Substitutions in a minibinder against a Pseudoalteromonas DUF2787 protein

The starting design is an 84-residue helical minibinder that sits against a DUF2787 domain-containing protein from an unclassified Pseudoalteromonas. All structures here are predictions, and every binding outcome is computed from their interfaces rather than measured.

Target: MNIIKPTYLTVSDDLLAIIRKLVVDIIKPTDKCINLSFQDTDYSYEKGGFHPVFINLEKTEDNWRLITFTDCHAINHEGELRQEIDLNFKTGEVYLLGCGLLKNDAAQSLCELAITNFTTYFEMDVYIITVDAN

Starting design: MEKERVKELIEKLKNPENKKEVVKEIAEMGPDERKELAKEILMEVAKETGDEELVEEIRDFAPKRSWEPLLFLAVVYLAMGKEN

Modelled complex:
Amino acid sequence: MNIIKPTYLTVSDDLLAIIRKLVVDIIKPTDKCINLSFQDTDYSYEKGGFHPVFINLEKTEDNWRLITFTDCHAINHEGELRQEIDLNFKTGEVYLLGCGLLKNDAAQSLCELAITNFTTYFEMDVYIITVDAN
Amino acid sequence: MEKERVKELIEKLKNPENKKEVVKEIAEMGPDERKELAKEILMEVAKETGDEELVEEIRDFAPKRSWEPLLFLAVVYLAMGKEN
């Protein structure tokens, strides 16, 4: 599986390695989209914990590309989720709840932290992971 | 939490190579300790901006947020300080 490195936002090799590991035995030649979810079963509105993360990839001309990385938080006791961070790899846009779209060094710094958080938590085995390829 | 330790963590957050050390240290704490440290980091970063309204806003909302958004805001404000 080949994942093209994004041009607008810097991503770590650790992130790409995690994605390849999770999907290599699942994807089919006809698949065009991959949706990954990472959820901490101990996370709740009341207790906190590790935020859910959602990653989307799309296939273009036989190569896979990161499309979005989304970090969410719970807004109520029923576990309804709201977007906290959204990384758009197609445009380089970085969203943070309460700040809106970030620019320049702020966008890159948050992107770096969000990815670092995710890869660190993944290494700690905190997530239940769902992979959907279609 | 000692102010010097908080300042050391803030300096590490400015450098991509050191961010992982900070994240791992925080993530290995208990939930209450994570939130308290993230709040102290954000408050100190906000004070460095010199914006007293921002400091008061953070003091009001920080108890209501989990630890991750507090750290997210800290790195954003650090980067914005360099732009201004």
């Amino acid at each position: 599986m080949n994942i093209i490195k994004p041009t607008y936002l810097t991503v770590s090799d650790d992130l790409l390695a995690i994605i390849r590991k999770l999907v290599v035995d699942i994807i089919k030649p006809t698949d065009k989209c991959i949706n990954l979810s990472f959820q901490d079963t101990d996370y709740s509105y009341e207790k906190g914990g590790f935020h859910p993360v959602f990653i989307n990839l799309e296939k273009t001309e036989d190569n896979w590309r990161l499309i979005t990385f989304t970090d969410c938080h719970a807004i109520n006791h029923e576990g309804e989720l709201r977007q906290e961070i959204d990384l758009n790899f197609k445009t380089g846009e970085v969203y943070l709840l309460g700040c809106g779209l970030l620019k320049n060094d702020a966008a890159q710094s948050l992107c770096e932290l969000a990815i670092t958080n995710f890869t660190t938590y993944f290494e700690m085995d905190v997530y239940i992971i769902t992979v959907d390829a279609n | 939490m000692e102010k010097e330790r908080v300042k050391e963590l803030i300096e590490k957050l400015k450098n991509p190579e050191n961010k992982k050390e900070v994240v791992k240290e925080i993530a290995e704490m208990g939930p209450d300790e994570r939130k308290e440290l993230a709040k102290e980091i954000l408050m100190e970063v906000a004070k460095e901006t010199g914006d007293e309204e921002l400091v008061e806003e953070i003091r009001d909302f920080a108890p209501k947020r989990s630890w991750e958004p507090l750290l997210f805001l800290a790195v954003v404000y650090l980067a914005m300080g360099k732009e201004n």

Binder helices 2 and 5 make most of the contact. On helix 2, K19 forms a salt bridge with target E112, K20 pairs with target D14 and E123, and V23 and A27 lie near target Y121. On helix 5, F72 rests among target I85, L96, L110 and L113, a hydrophobic patch bordered by the acidic D71 and E84. This design is the first incumbent, the best so far, on which each mutant is built.

The mutant bearing P16D/K19D/F72E/L73M is predicted to underperform the incumbent. Binder D16 and D19 both face target E112, and binder E72 puts a carboxylate in the hydrophobic patch near target D71 and E84. Binder M73, like the leucine before it, only grazes the target. Charge repulsion is a likely cause, though no substitution is tested alone.

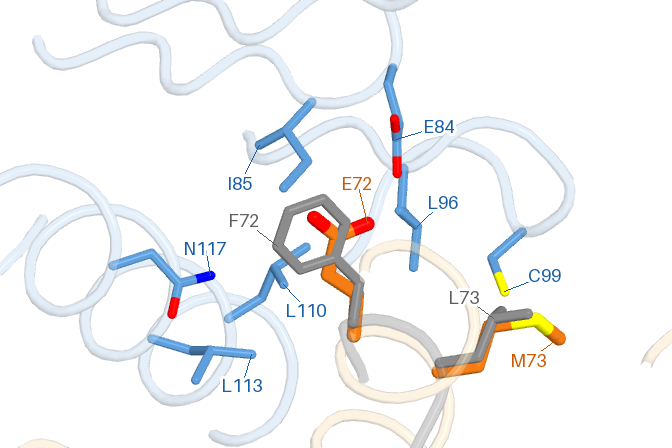
F72E and L73M near target I85, L96, C99 and L113, with old side chains gray, new ones orange and target residues blue. Each close-up shows one of several predicted models, with close polar atoms joined by dashes; the description keeps to bonds found in a majority of the models.

After P16N/F72Y, the binder is expected to lose affinity relative to the incumbent. Binder N16 gains a hydrogen bond to target E112, and Y72 gains one to target D71 while staying in the patch. Binder R34 leaves target F50, but the contacts do not clearly explain the loss.

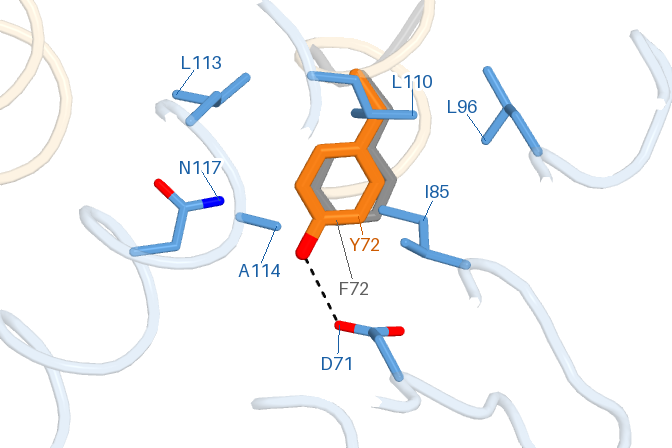
F72Y among target D71, I85, L96, L110 and L113.

According to the prediction, K20N/V76L/A79Y/E83S makes the binder far worse at holding the target, and no reliable pose emerges. Asparagine cannot keep the salt bridges of binder K20, and the larger residues at 76 and 79 may crowd target L102 and A106.

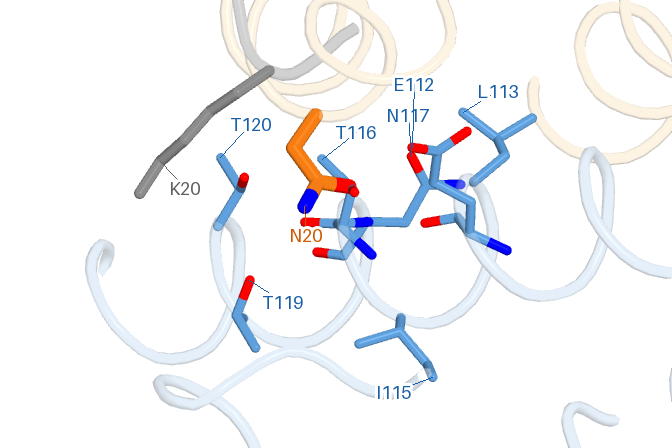
K20N laid onto the earlier pose, near target T116, T119 and T120.

The binder is altered by V23K/S66N, and its modelled grip loosens greatly. Its placement is uncertain. Binder V23 normally nestles against target T116, N117, T120 and Y121, where a long, charged lysine probably fits poorly. The hydrogen bond from binder S66 to target H51 may also be lost.

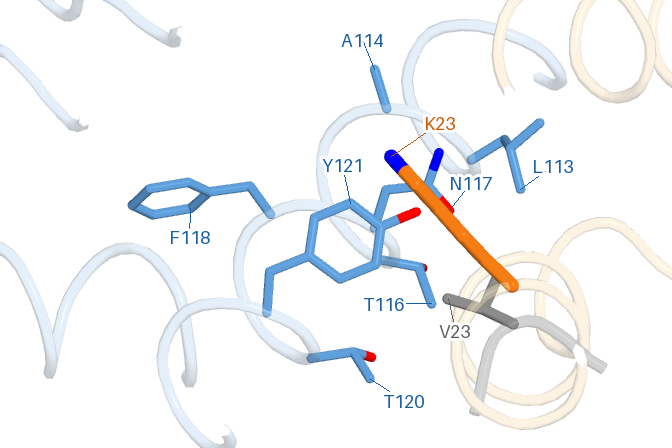
V23K laid onto the earlier pose, near target T116, N117, T120 and Y121.

Here K20D/V23F is examined, and predicted binding is sharply diminished. With no dependable pose, only the old contacts offer clues. Binder D20 would face the target acids that lysine pairs with, and phenylalanine may be too bulky for the space V23 fills.

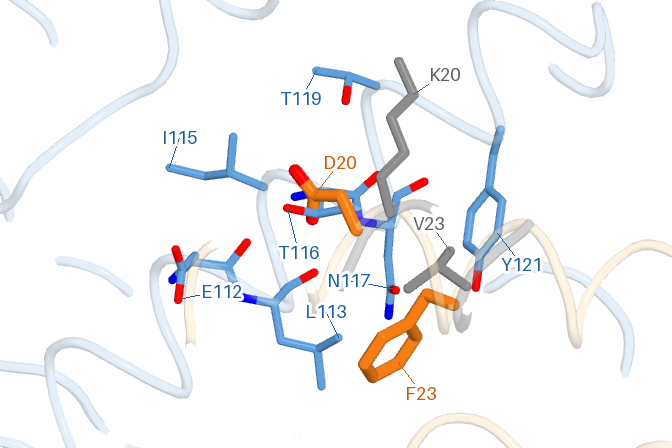
V23F and K20D laid onto the earlier pose, near target T116, N117 and Y121.

The mutant bearing R34V/R65Q/S66V/F72N falls far short of the incumbent in the prediction, and its position is unresolved. A small amide is unlikely to cover the hydrophobic patch as the binder's F72 ring does. The side chains that reach target F50, E84 and H51 from binder positions 34, 65 and 66 are replaced too.

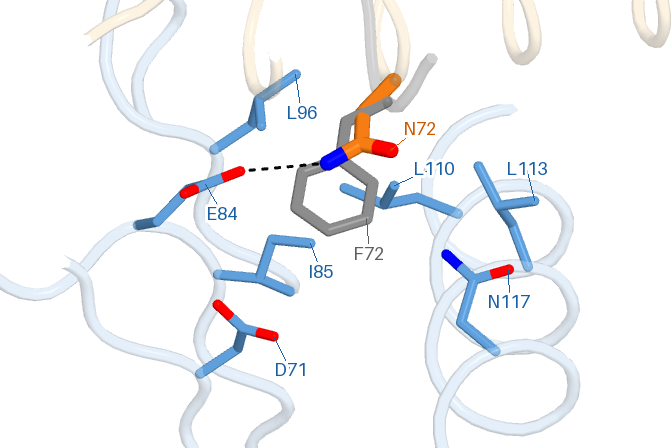
F72N with target I85, L96, L110 and L113.

After A27S/R65N/P69E/A79S, the binder shows a large computed loss in affinity and no trustworthy pose. Target E84 loses its partner, binder R65, and would meet another acid at binder 69. The serines also add polarity where alanines touch the target.

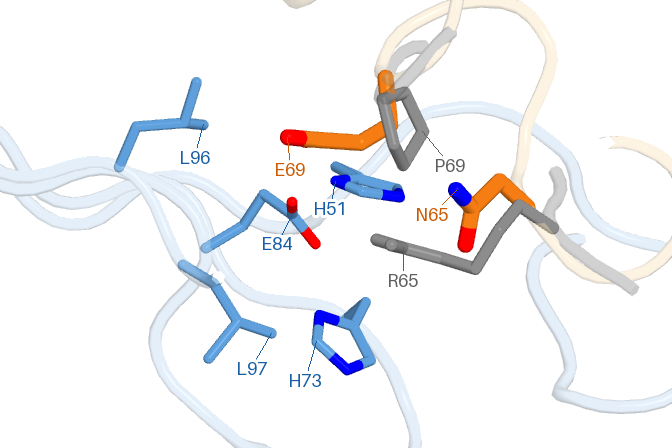
P69E and R65N laid onto the earlier pose, near target H51 and E84.

According to the prediction, D60E/P69Y/F72Y/K82R makes the binder better at holding the target. Where binder P69 touches target H51 and E84, Y69 lies against E84 and L96 and hydrogen bonds to the target's L97 backbone. Binder Y72 bonds to target D71, E60 and R82 make no lasting contact, and the R65 salt bridge is lost. Since F72Y also appears in a losing mutant, Y69 is a plausible contributor, though it is not isolated. This mutant becomes the incumbent, with all four substitutions carried forward.

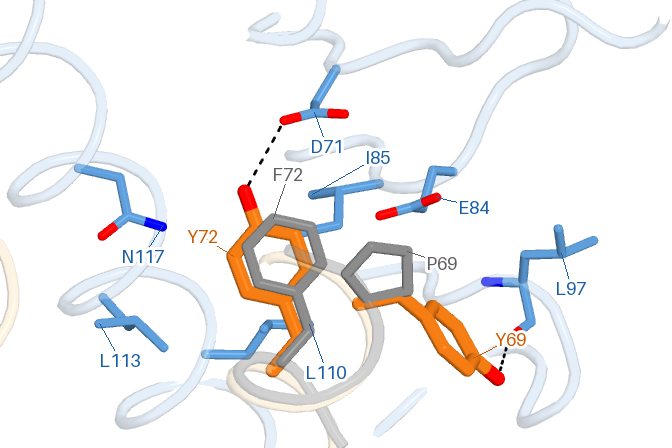
F72Y and P69Y with target D71, E84, I85 and L97.

The binder is altered by K19T/A27L, and its predicted grip tightens greatly. Binder T19 gives up the salt bridge to target E112 and instead fits against E112, L113 and T116. Binder L27 keeps to target Y121 but leaves M124. Elsewhere, binder V76 gains contact with target L110, while binder V23 and W67 lose some packing. A short, branched side chain may suit this target helix better than a flexible lysine, and leucine offers more nonpolar surface than alanine, but their effects cannot be separated. Both join the incumbent.

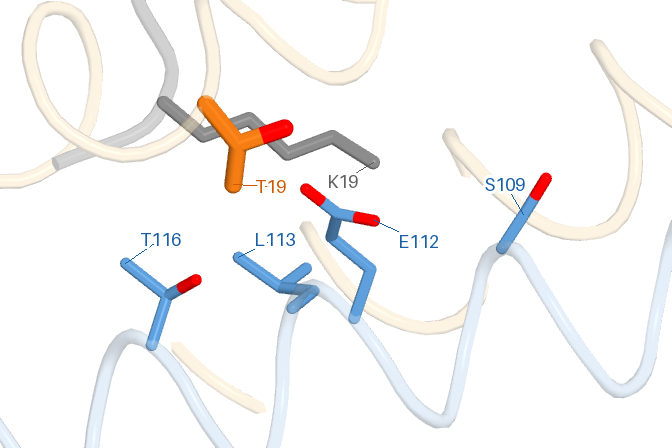
K19T beside target S109, E112, L113 and T116.

Here V75L/E83H is examined, and computed binding is diminished. Binder L75 touches target S109 and L113 just as valine does. Binder H83 only brushes target D105, whereas E83 hydrogen bonds to the target backbone at D105 and A106, which may outweigh its nearness to a like charge. Binder Y72 also loses its hydrogen bond, which in the incumbent goes to target N117.

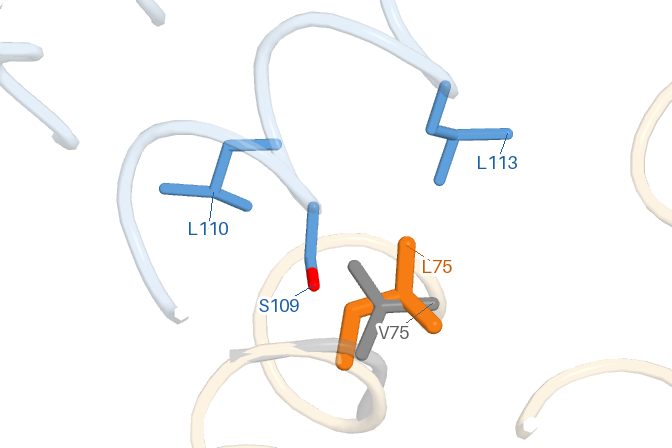
V75L beside target S109, L110 and L113.

The mutant bearing L27D/E68D/Y72W/L73F is predicted to underperform the incumbent by a wide margin, and it cannot be placed reliably. Binder D27 would press a charge against target Y121, and the shorter binder D68 may miss the hydrogen bond that E68 now makes to that tyrosine. Tryptophan may overfill the hydrophobic patch.

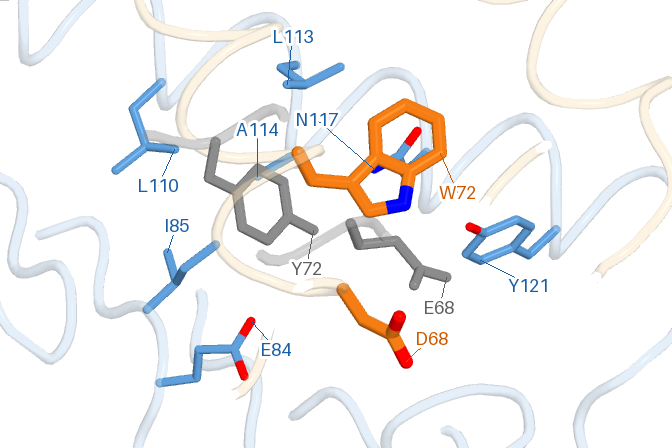
Y72W and E68D laid onto the earlier pose, near target I85, L113, N117 and Y121.

After K20E/E68D/Y69H/L71I, the binder is expected to lose much affinity. Binder E20 turns the salt bridge with target D14 into a pairing of like charges. Binder D68 loses the bond to target Y121, and H69 keeps target E84 but lets go of L96 and L97. Any of these could contribute, while binder I71 preserves the contact with target L113.

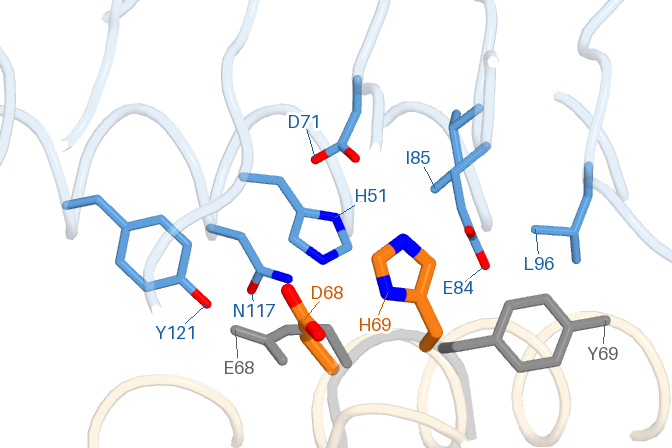
Y69H and E68D with target E84, L96, N117 and Y121.

According to the prediction, K20R/L73M leaves the binder about as good at holding the target. Binder R20 keeps the salt bridge to target D14 and trades packing against T116 for a hydrogen bond to T119. Binder M73 settles against target C99. The conserved positive charge may explain the tolerance, and the incumbent stays.

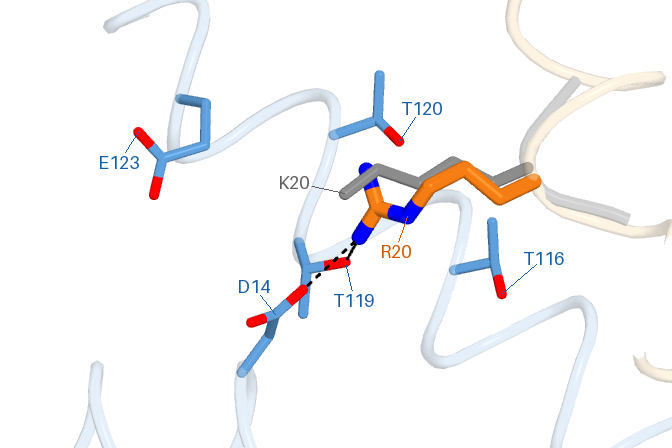
K20R with target D14, T116, T119 and E123.

The binder is altered by Y69M/L71Y/Y72F/E83K, and its modelled grip is much looser, with no credible pose. The substitutions remove the groups that hydrogen bond to target L97, N117, D105 and A106. The starting design docks with F72, so that reversion alone is an unlikely explanation.

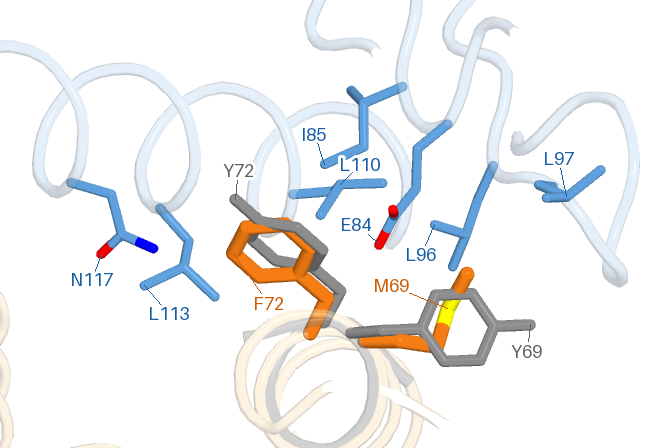
Y72F and Y69M laid onto the earlier pose, near target L96, L97 and N117.

Here E68S/Y69R/Y72V/A79W is examined, and predicted binding drops steeply. No bound arrangement is well supported. Losing the binder's tyrosines at 69 and 72 probably uncovers the surface around target L96, and tryptophan may not fit beside target D105 and A106.

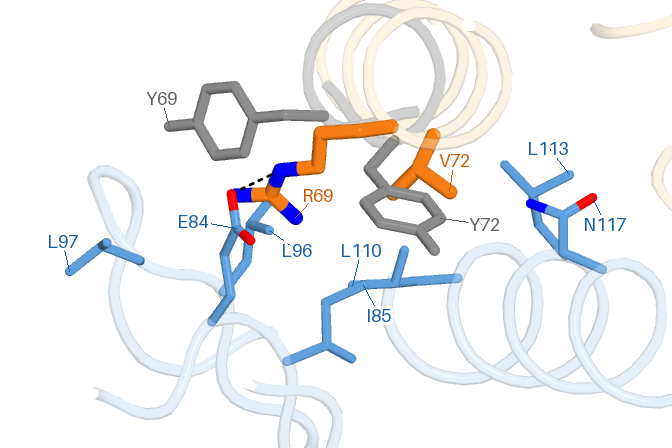
Y72V and Y69R laid onto the earlier pose, near target E84, I85, L96 and L97.

The mutant bearing P16D/R34Q/Y72H/V75S is computed to perform far below the incumbent, and its pose is in doubt. Binder H72 and S75 would offer smaller, more polar surfaces to target L113, and binder D16 would again sit near target E112.

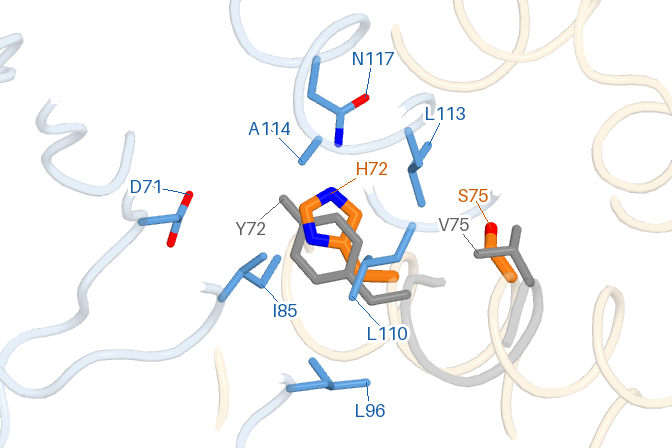
Y72H and V75S with target I85, L96, L110 and L113.

The best design overall is the start plus K19T/A27L/D60E/P69Y/F72Y/K82R. It is predicted to bind far better than the start, with a confidently modelled interface.

Final design: MEKERVKELIEKLKNPENTKEVVKEILEMGPDERKELAKEILMEVAKETGDEELVEEIREFAPKRSWEYLLYLAVVYLAMGREN

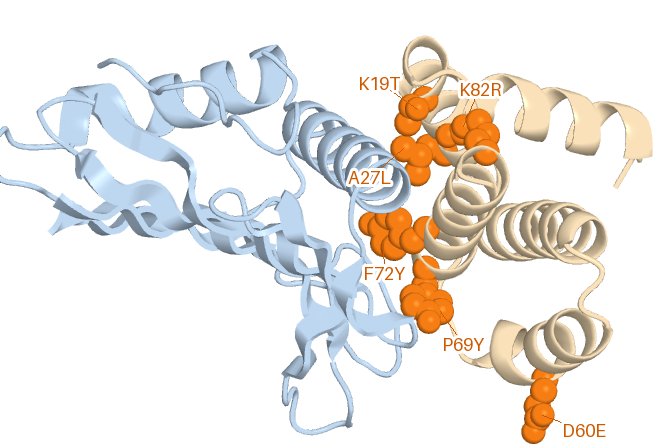
The final complex, with the target pale blue, the binder pale orange and side chains that differ from the start as orange spheres.

The predictions favor a binder whose helix 5 covers target I85, L96, L110 and L113, with tyrosines at 69 and 72 together supplying packing and hydrogen bonds. Around them, the binder keeps nonpolar L71, V75 and V76, a small A79, and glutamates at 68 and 83 that reach target Y121 and the D105 and A106 backbone. On helix 2, they favor T19 together with L27, a compact V23, and lysine or arginine at 20 facing target D14.

They disfavor binder acids at 16, 19, 20, 69 or 72, which face target acids, as well as bulky residues at 23 or 79 and small or more polar replacements for the tyrosines. Every mutant combines substitutions, so these preferences for individual positions remain inferences.